The target is an ABM domain-containing protein from Microbacteriaceae.

Target sequence: MTAADQDAEPVVLYAEFTARADSVAVVEGLITDYAQTVRAEPGNVTFDVYRREESPAEFVVFEIYRDRAAFEAHLGAEPGRAFNEVLVQHIEGAGSDLHFLTPVTR

Starting nanobody, numbered sequentially along the chain: EVQLVESGGGLVQPGGSLTLSCAASGFISAIYMMAWYRQAPGKKRELVAGIDSDGDIKYMDSVKGRFTISRDNAKNSVYLQMNSLRAEDTAVYYCAAIFRHLGLSTYWGQGTLVTVSS

Co-folded model of the target and the binder:
């Protein structure tokens, strides 16, 4: 097993963050626009955004990138940097909690 | 994927010392900051010390002069040297890897318990 073999595997993750109580609609608008940009990235397979029904200010973002290089390109992209600077003004804490996943089913 | 392997926790008497270690693997080049947080029972998790990719270091006020964070890039590891330990330092200590993703995204280690008691 080489590093190149591990780098070819899809990167699957989800992120969680909580909008400030007065900012849920603002955050929805911001991430809706941003999702269009992320989905246009050549290496993005999935970028789906949800709010928890029981706690509507809590956002969950499910993401798949085709490989490690695609995810690293996403992290380095300027639209993401600009989005992050605005997002942190409207959420609790400094950002999201991040969870990498291993697929079990198709 | 990112993996954080923490070690070094344990029971120590007041005034004693411990070294916590956290070895990172996976998307190491993508990590913006490595940090130690702690959580005592009934309290919120708080930043103890952090070191970013530029080498900038932060400490919470109550640990300045007693704790030292350092990084070994060859081993992809971060260390927390804890000296002059006090009872109020008792907590579960968490290693954290921080990414610039949807704000500053945090991936948490499993935690290691530090107990400072006579």
């Amino acid at each position: 097993m080489t590093a190149a073999d591990q780098d070819a595997e899809p990167v699957v993750l989800y992120a969680e963050f909580t909008a400030r109580a007065d900012s849920v609609a603002v955050v929805e608008g911001l991430i809706t626009d941003y999702a269009q940009t992320v989905r246009a990235e050549p290496g993005n397979v999935t970028f789906d955004v949800y709010r928890r029904e029981e706690s509507p200010a809590e956002f969950v973002v499910f993401e798949i990138y085709r490989d490690r290089a695609a995810f690293e390109a996403h992290l380095g992209a300027e639209p993401g940097r600009a989005f992050n600077e605005v997002l942190v003004q409207h959420i609790e804490g400094a950002g999201s909690d991040l969870h990498f996943l291993t697929p079990v089913t198709r | 994927e990112v993996q954080l392997v923490e070690s070094g926790g344990g029971l120590v008497q007041p005034g004693g010392s411990l070294t916590l270690s956290c070895a990172a693997s996976g998307f190491i080049s993508a990590i913006y900051m490595m940090a130690w947080y702690r959580q005592a029972p009934g309290k919120k998790r708080e930043l103890v010390a952090g070191i970013d990719s530029d080498g900038d270091i932060k400490y919470m006020d109550s640990v300045k002069g007693r704790f030292t964070i350092s990084r070994d890039n060859a081993k992809n590891s971060v260390y927390l040297q804890m000296n002059s330990l006090r009872a109020e330092d008792t907590a579960v200590y968490y290693c954290a890897a921080i990414f610039r993703h949807l704000g500053l995204s945090t991936y948490w280690g499993q935690g290691t318990l530090v107990t400072v008691s006579s």

Every structure and outcome here is a computed prediction, not an experimental measurement.

Would passing over a candidate with the binder substitutions Ala30Ser and His101Tyr mean missing a better binder?

Result: No, predicted binding declines, and the starting design remains the current lead. Ala30, in CDR1, only grazes the target's Leu75. His101, in CDR3, hydrogen-bonds to the target's Glu63 and His74 and rests against His74 and Leu75. The variant has no reliable modelled pose. A bulkier tyrosine may not fit that polar site, but neither substitution is tested alone.

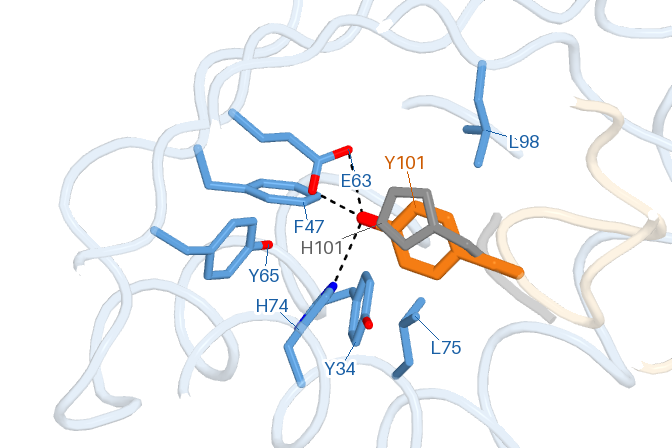
His101Tyr near target Glu63, His74 and Leu75, with the old side chain gray, the new one orange and target residues blue. Dashes in these pictures mark polar contacts in a single prediction; the description keeps to bonds found in a majority of the models.

How would binding shift if the binder took on Ser53Arg and Lys58Glu?

Result: It is predicted to stay about the same, so neither is kept. These CDR2 positions make no lasting contact with the target before or after, which probably explains why their charges matter so little.

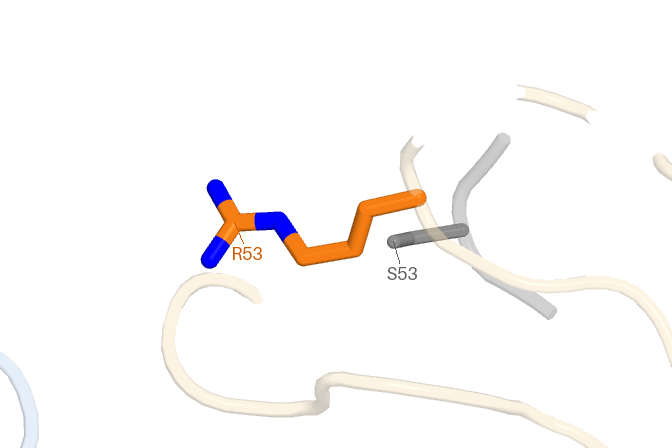
Ser53Arg, with no target residue close enough to draw.

What does Phe27Trp do to the bound state?

Result: Its modelled stability is essentially unaltered, and Phe27 stays. This CDR1 ring lies against the target's Val11, Arg68 and Phe100. Tryptophan keeps Val11 and Arg68 but loses Phe100, so the larger ring brings no evident benefit.

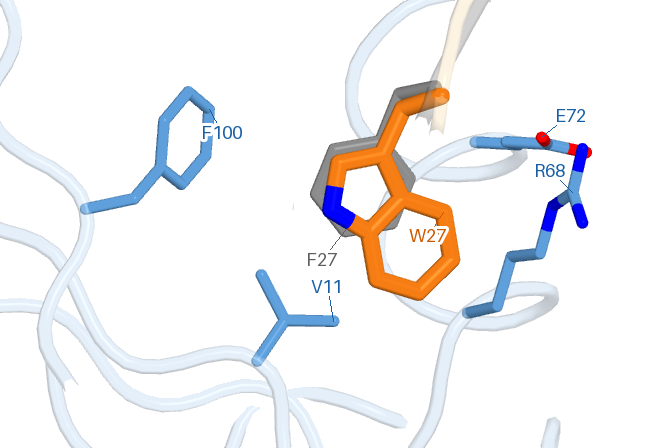
Phe27Trp beside target Val11, Arg68, Glu72 and Phe100.

Is the candidate with Gly26Tyr and Ser29Lys worth pursuing?

Result: Yes, it is predicted to bind better and becomes the current lead. In CDR1, Gly26's backbone hydrogen bond to target Arg68 gives way to a tyrosine lying against target Gln6 and Arg68. Ser29 hydrogen-bonds to target Glu72, and Lys29 holds that partner through a backbone bond.

Elsewhere, binder Ala30 and Phe99 settle against target Leu75, and binder Arg100 gains a backbone bond to target Asn84, while binder Phe27 leaves target Val11 and Phe100. The added aromatic surface plausibly helps, but the credit belongs to the pair.

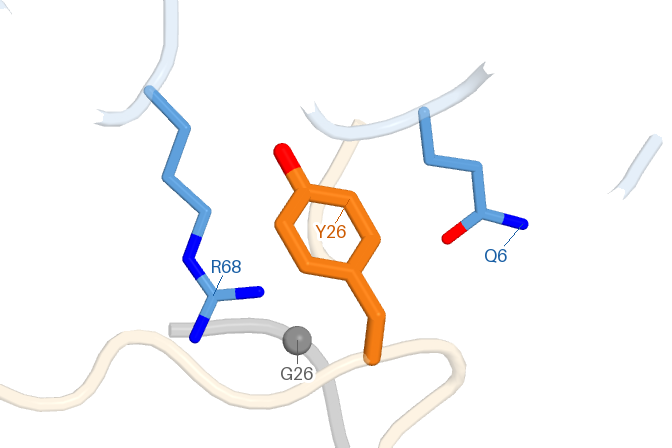
Gly26Tyr beside target Gln6 and Arg68.

Consider Phe99Leu. Does it raise, lower or preserve binding?

Result: It roughly preserves predicted binding, and the current lead keeps Phe99. This CDR3 ring touches the target's Leu75, Leu98 and Phe100, whereas leucine reaches only Leu98. Binder Ala30 gains a backbone hydrogen bond to target Glu72. Either that compensates, or the ring's extra reach may be worth little.

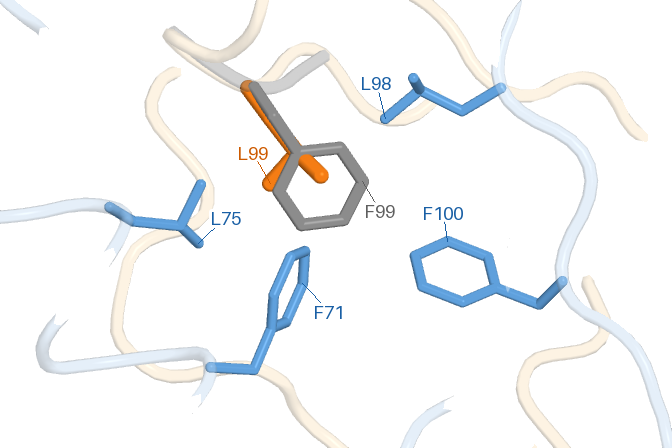
Phe99Leu among target Phe71, Leu75, Leu98 and Phe100.

Would leaving out His101Val cost us a better binder?

Result: No, binding is predicted to decline, so His101 stays. Valine retains contact with target Leu98 and a backbone bond to target Ser96. It loses histidine's hydrogen bonds to the target's Glu63 and His74, along with the packing against His74 and Leu75. Binder Leu102 picks up target Phe17, but that apparently cannot make up for a short, nonpolar side chain facing polar partners.

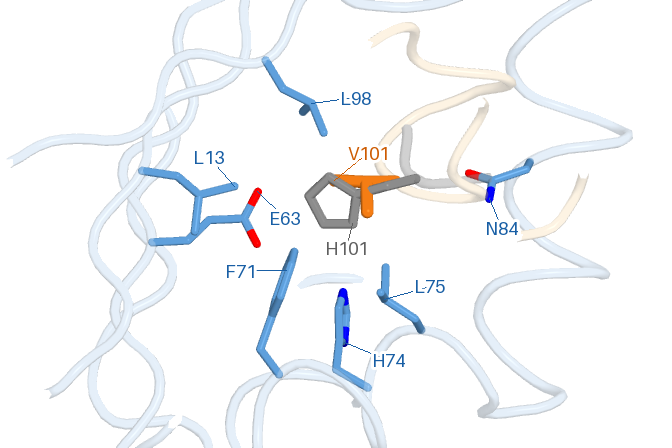
His101Val near target Glu63, His74, Leu75 and Leu98.

How would binding respond to Leu102Arg?

Result: It is predicted to weaken sharply, and the substitution is discarded. Leu102, in CDR3, nestles against the target's Val61 and Phe83, with backbone hydrogen bonds to Asn84 and Ser96. With arginine, the binder cannot be placed with confidence. A likely reason is the cost of burying a long, charged side chain in a largely hydrophobic pocket.

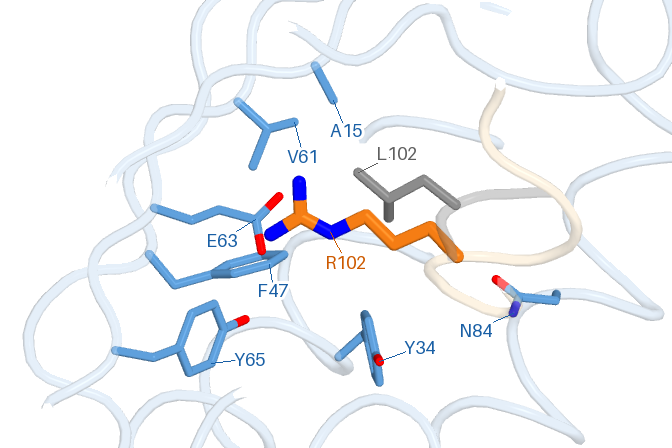
Leu102Arg laid onto the earlier design's pose, near target Phe47, Val61, Glu63 and Asn84.

How does Ser105His affect the bound state?

Result: The modelled complex is destabilised, so Ser105 stays. This CDR3 serine hydrogen-bonds to target Ser96 and fits closely against Ser96 and Leu98 on the same target strand. The histidine variant yields no dependable binding geometry, perhaps because its ring needs more room than the strand allows.

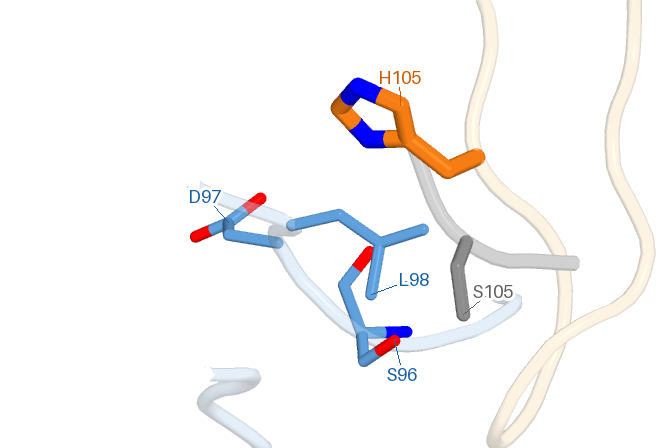
Ser105His beside target Ser96, Asp97 and Leu98.

Is the Leu102Tyr variant worth pursuing for binding?

Result: No, it is predicted to bind worse and is set aside. Tyrosine keeps leucine's contacts with the target's Val61 and Phe83, extends to Ala15, Phe17, Phe47, Glu63 and Leu87, and hydrogen-bonds to Glu63.

Its neighbours lose out, however. Binder His101 gives up its bond to target Glu63 and its packing against target His74, and binder Arg100 loses its backbone bond to target Asn84. The larger ring may fill the pocket at the expense of the loop's fit.

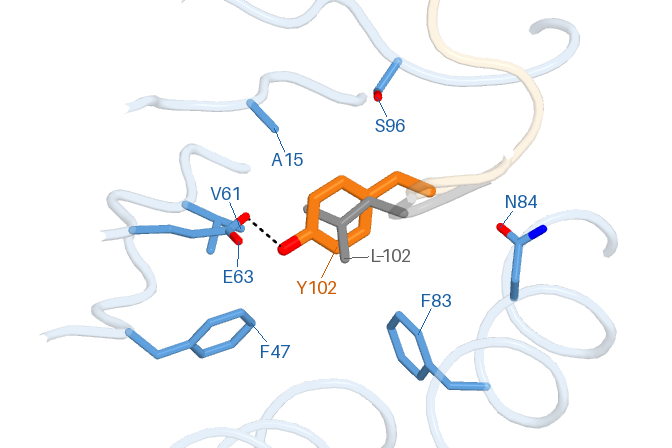
Leu102Tyr among target Ala15, Phe47, Val61, Glu63 and Phe83.

Take His101Gln. Does binding rise, fall or hold?

Result: Predicted binding holds about level, and the current lead keeps histidine. Glutamine preserves the hydrogen bonds to the target's Glu63 and His74 and the contact with Leu75. Packing against target His74 and Leu98 goes, as does the backbone bond to target Ser96, and binder Ser105 no longer presses against that serine. Set beside valine, this suggests that the side-chain hydrogen bonds matter more than the ring.

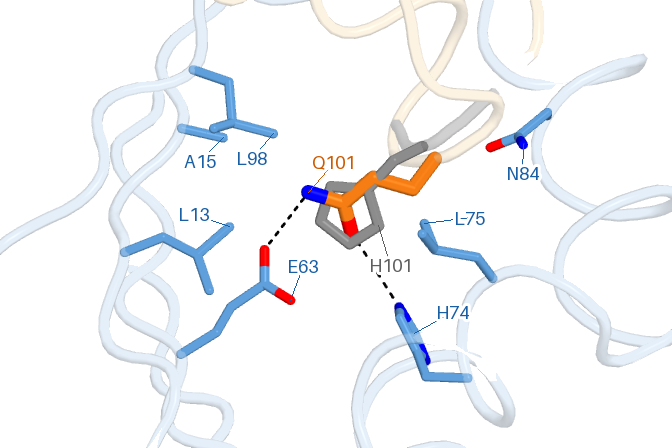
His101Gln near target Glu63, His74 and Leu75.

Would skipping Thr106Arg mean overlooking a better binder?

Result: Yes, predicted binding improves, and Arg106 joins the current lead. Like threonine, it pairs its CDR3 backbone with that of target Ser96 and Leu98. It adds a salt bridge to target Asp97 and a hydrogen bond to the Ser96 backbone. Binder Leu102 loses its backbone-to-backbone bond with target Ser96, and binder Ser105 its packing there. Reaching the acidic Asp97 with a long, positive side chain appears to outweigh those losses.

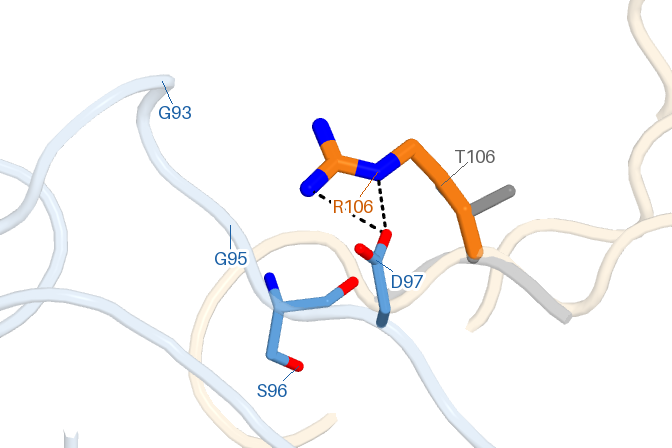
Thr106Arg beside target Gly95, Ser96 and Asp97.

What would happen to binding if the binder took on Ile28Tyr?

Result: It is predicted to strengthen, making this candidate the current lead. In CDR1, isoleucine touches only target Glu72, while tyrosine spans Arg68, Phe71 and Glu72, probably because a broad ring covers this target helix better.

The binder's framework Glu1 also trades a hydrogen bond to target Thr102 for a salt bridge with target Arg68 and packing against Arg68 and Phe100. Binder Tyr26 loses target Gln6, and binder Phe27 loses a backbone bond to target Arg68.

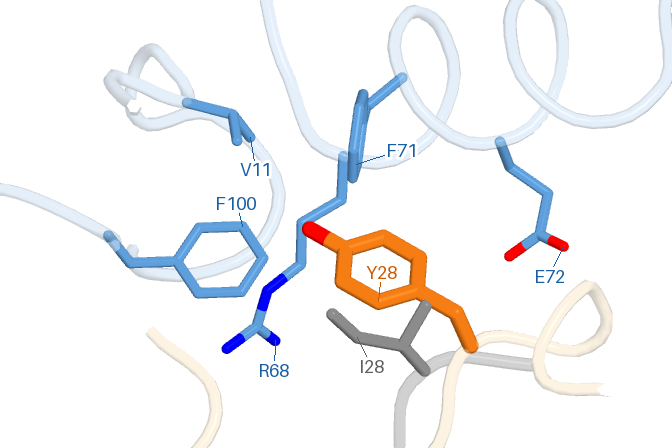
Ile28Tyr near target Arg68, Phe71 and Glu72.

What is the impact of Leu102Tyr on the bound state of this updated lead?

Result: It is predicted to be destabilising, and Leu102 stays. Leucine now touches the target's Phe17, Val61 and Phe83, and tyrosine again spreads further through the pocket and bonds to Glu63. This time binder His101 keeps its own Glu63 bond but swaps a backbone bond from target Asn84 to Ser96. Competition for Glu63 therefore cannot explain both tyrosine results. Crowding could, though the contacts do not settle it.

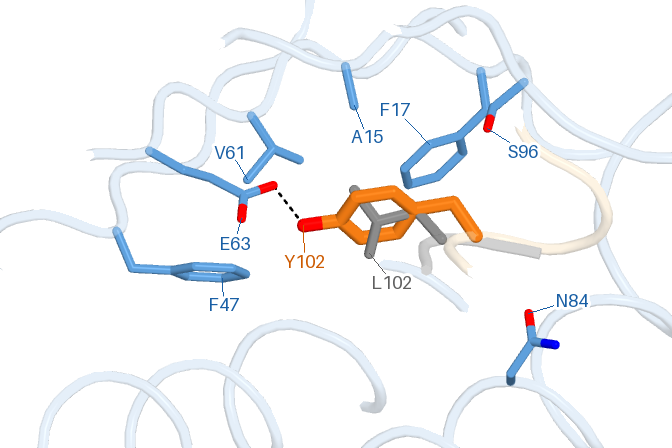
Leu102Tyr among target Ala15, Phe17, Phe47, Val61 and Glu63.

Is a candidate combining Tyr26Trp and Ser105Gln worth taking further?

Result: No, its predicted binding is far worse, and neither substitution is kept. In the current lead, Tyr26 leans on target Arg68, while Ser105 bonds to target Ser96 and touches target Leu98. Enlarging both leaves no trustworthy model of the complex. Glutamine may crowd the strand, as suspected for histidine, but tryptophan could also contribute.

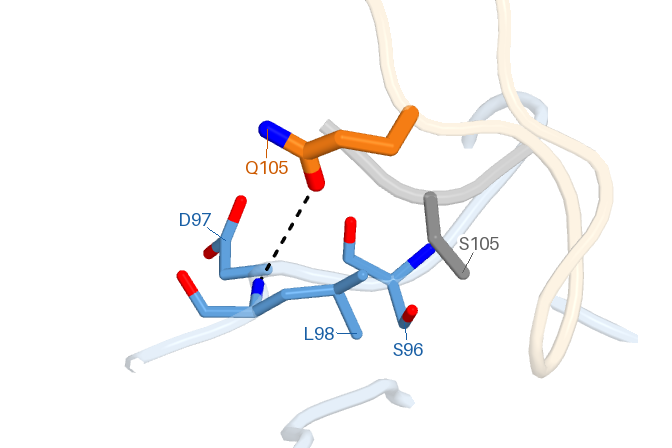
Ser105Gln beside target Ser96, Asp97 and Leu98.

Consider Tyr26Lys. Does it increase, reduce or maintain binding?

Result: It reduces predicted binding, so Tyr26 stays. Lysine gives up the packing against target Arg68 and merely brushes target Gln6. Binder Phe27 gains the target's Val11, Arg68 and Phe71, but binder Glu1 loses its salt bridge to Arg68 and its packing against Arg68 and Phe100. A flexible positive side chain is plausibly a poorer neighbour for arginine than an aromatic ring is.

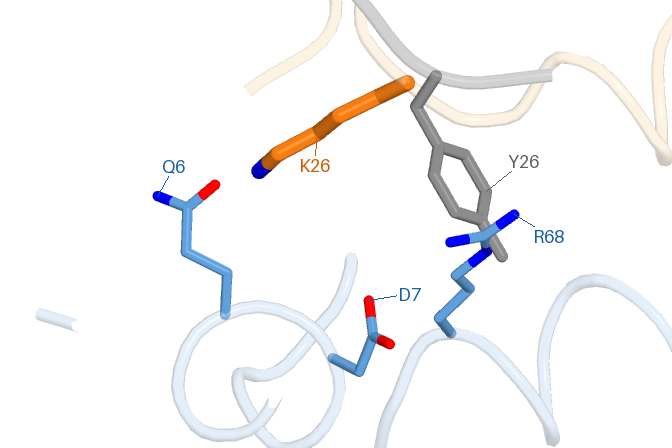
Tyr26Lys near target Gln6, Asp7 and Arg68.

Would dropping the candidate with Tyr26Ile and Phe99Leu mean missing a better binder?

Result: No, predicted binding falls, and the current lead stands. Isoleucine still touches target Arg68, while Leu99 keeps target Leu98 but loses Leu75. Binder Glu1 again lets go of target Arg68 and Phe100. In return, binder Tyr28 reaches target Phe100, and binder Phe27 and His101 gain backbone bonds to target Arg68 and Ser96, respectively. Phe99Leu alone is neutral in an earlier lead, which casts suspicion on Tyr26Ile without isolating it.

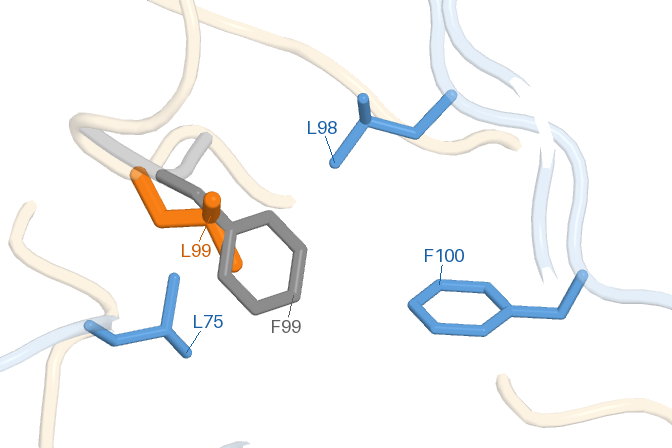
Phe99Leu beside target Leu75, Leu98 and Phe100.

The best design overall carries Gly26Tyr, Ile28Tyr, Ser29Lys and Thr106Arg. It is predicted to bind far better than the starting nanobody, and its interface is modelled with confidence.

Final sequence: EVQLVESGGGLVQPGGSLTLSCAASYFYKAIYMMAWYRQAPGKKRELVAGIDSDGDIKYMDSVKGRFTISRDNAKNSVYLQMNSLRAEDTAVYYCAAIFRHLGLSRYWGQGTLVTVSS

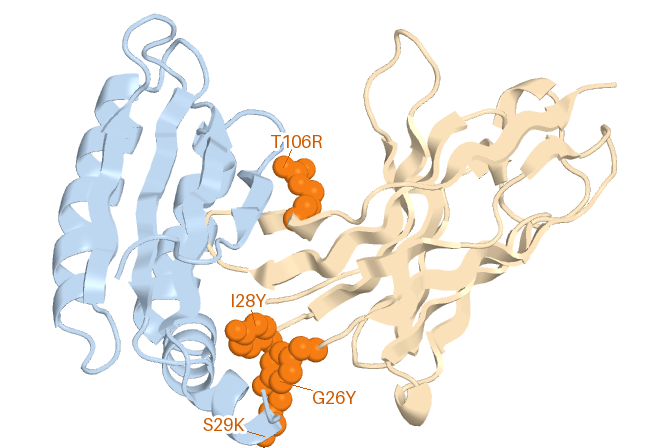
The whole final complex, with the target pale blue, the binder pale orange and side chains that differ from the start as orange spheres.

So what does this target want? The predictions favor a CDR3 whose backbone, at positions 104 and 106, pairs with the target's Ala94, Ser96 and Leu98. Along that loop, they favor histidine or glutamine at 101 to hydrogen-bond with target Glu63 and His74, and leucine at 102 for the pocket formed by target Phe17, Val61 and Phe83. A small serine suits 105, and arginine at 106 reaches target Asp97.

In CDR1, the predictions favor tyrosines at 26 and 28 against the helical patch of target Arg68, Phe71 and Glu72, with the binder's Glu1 pairing with Arg68. Lys29 also meets target Glu72, though its own contribution is untested. Tryptophan at 27, leucine at 99 and the CDR2 charge changes make little predicted difference.

The substitutions to avoid, on these predictions, are valine at 101, arginine or tyrosine at 102, lysine at 26 and probably anything bulky at 105. As tyrosine at 102 shows, touching more of the target does not guarantee better predicted binding.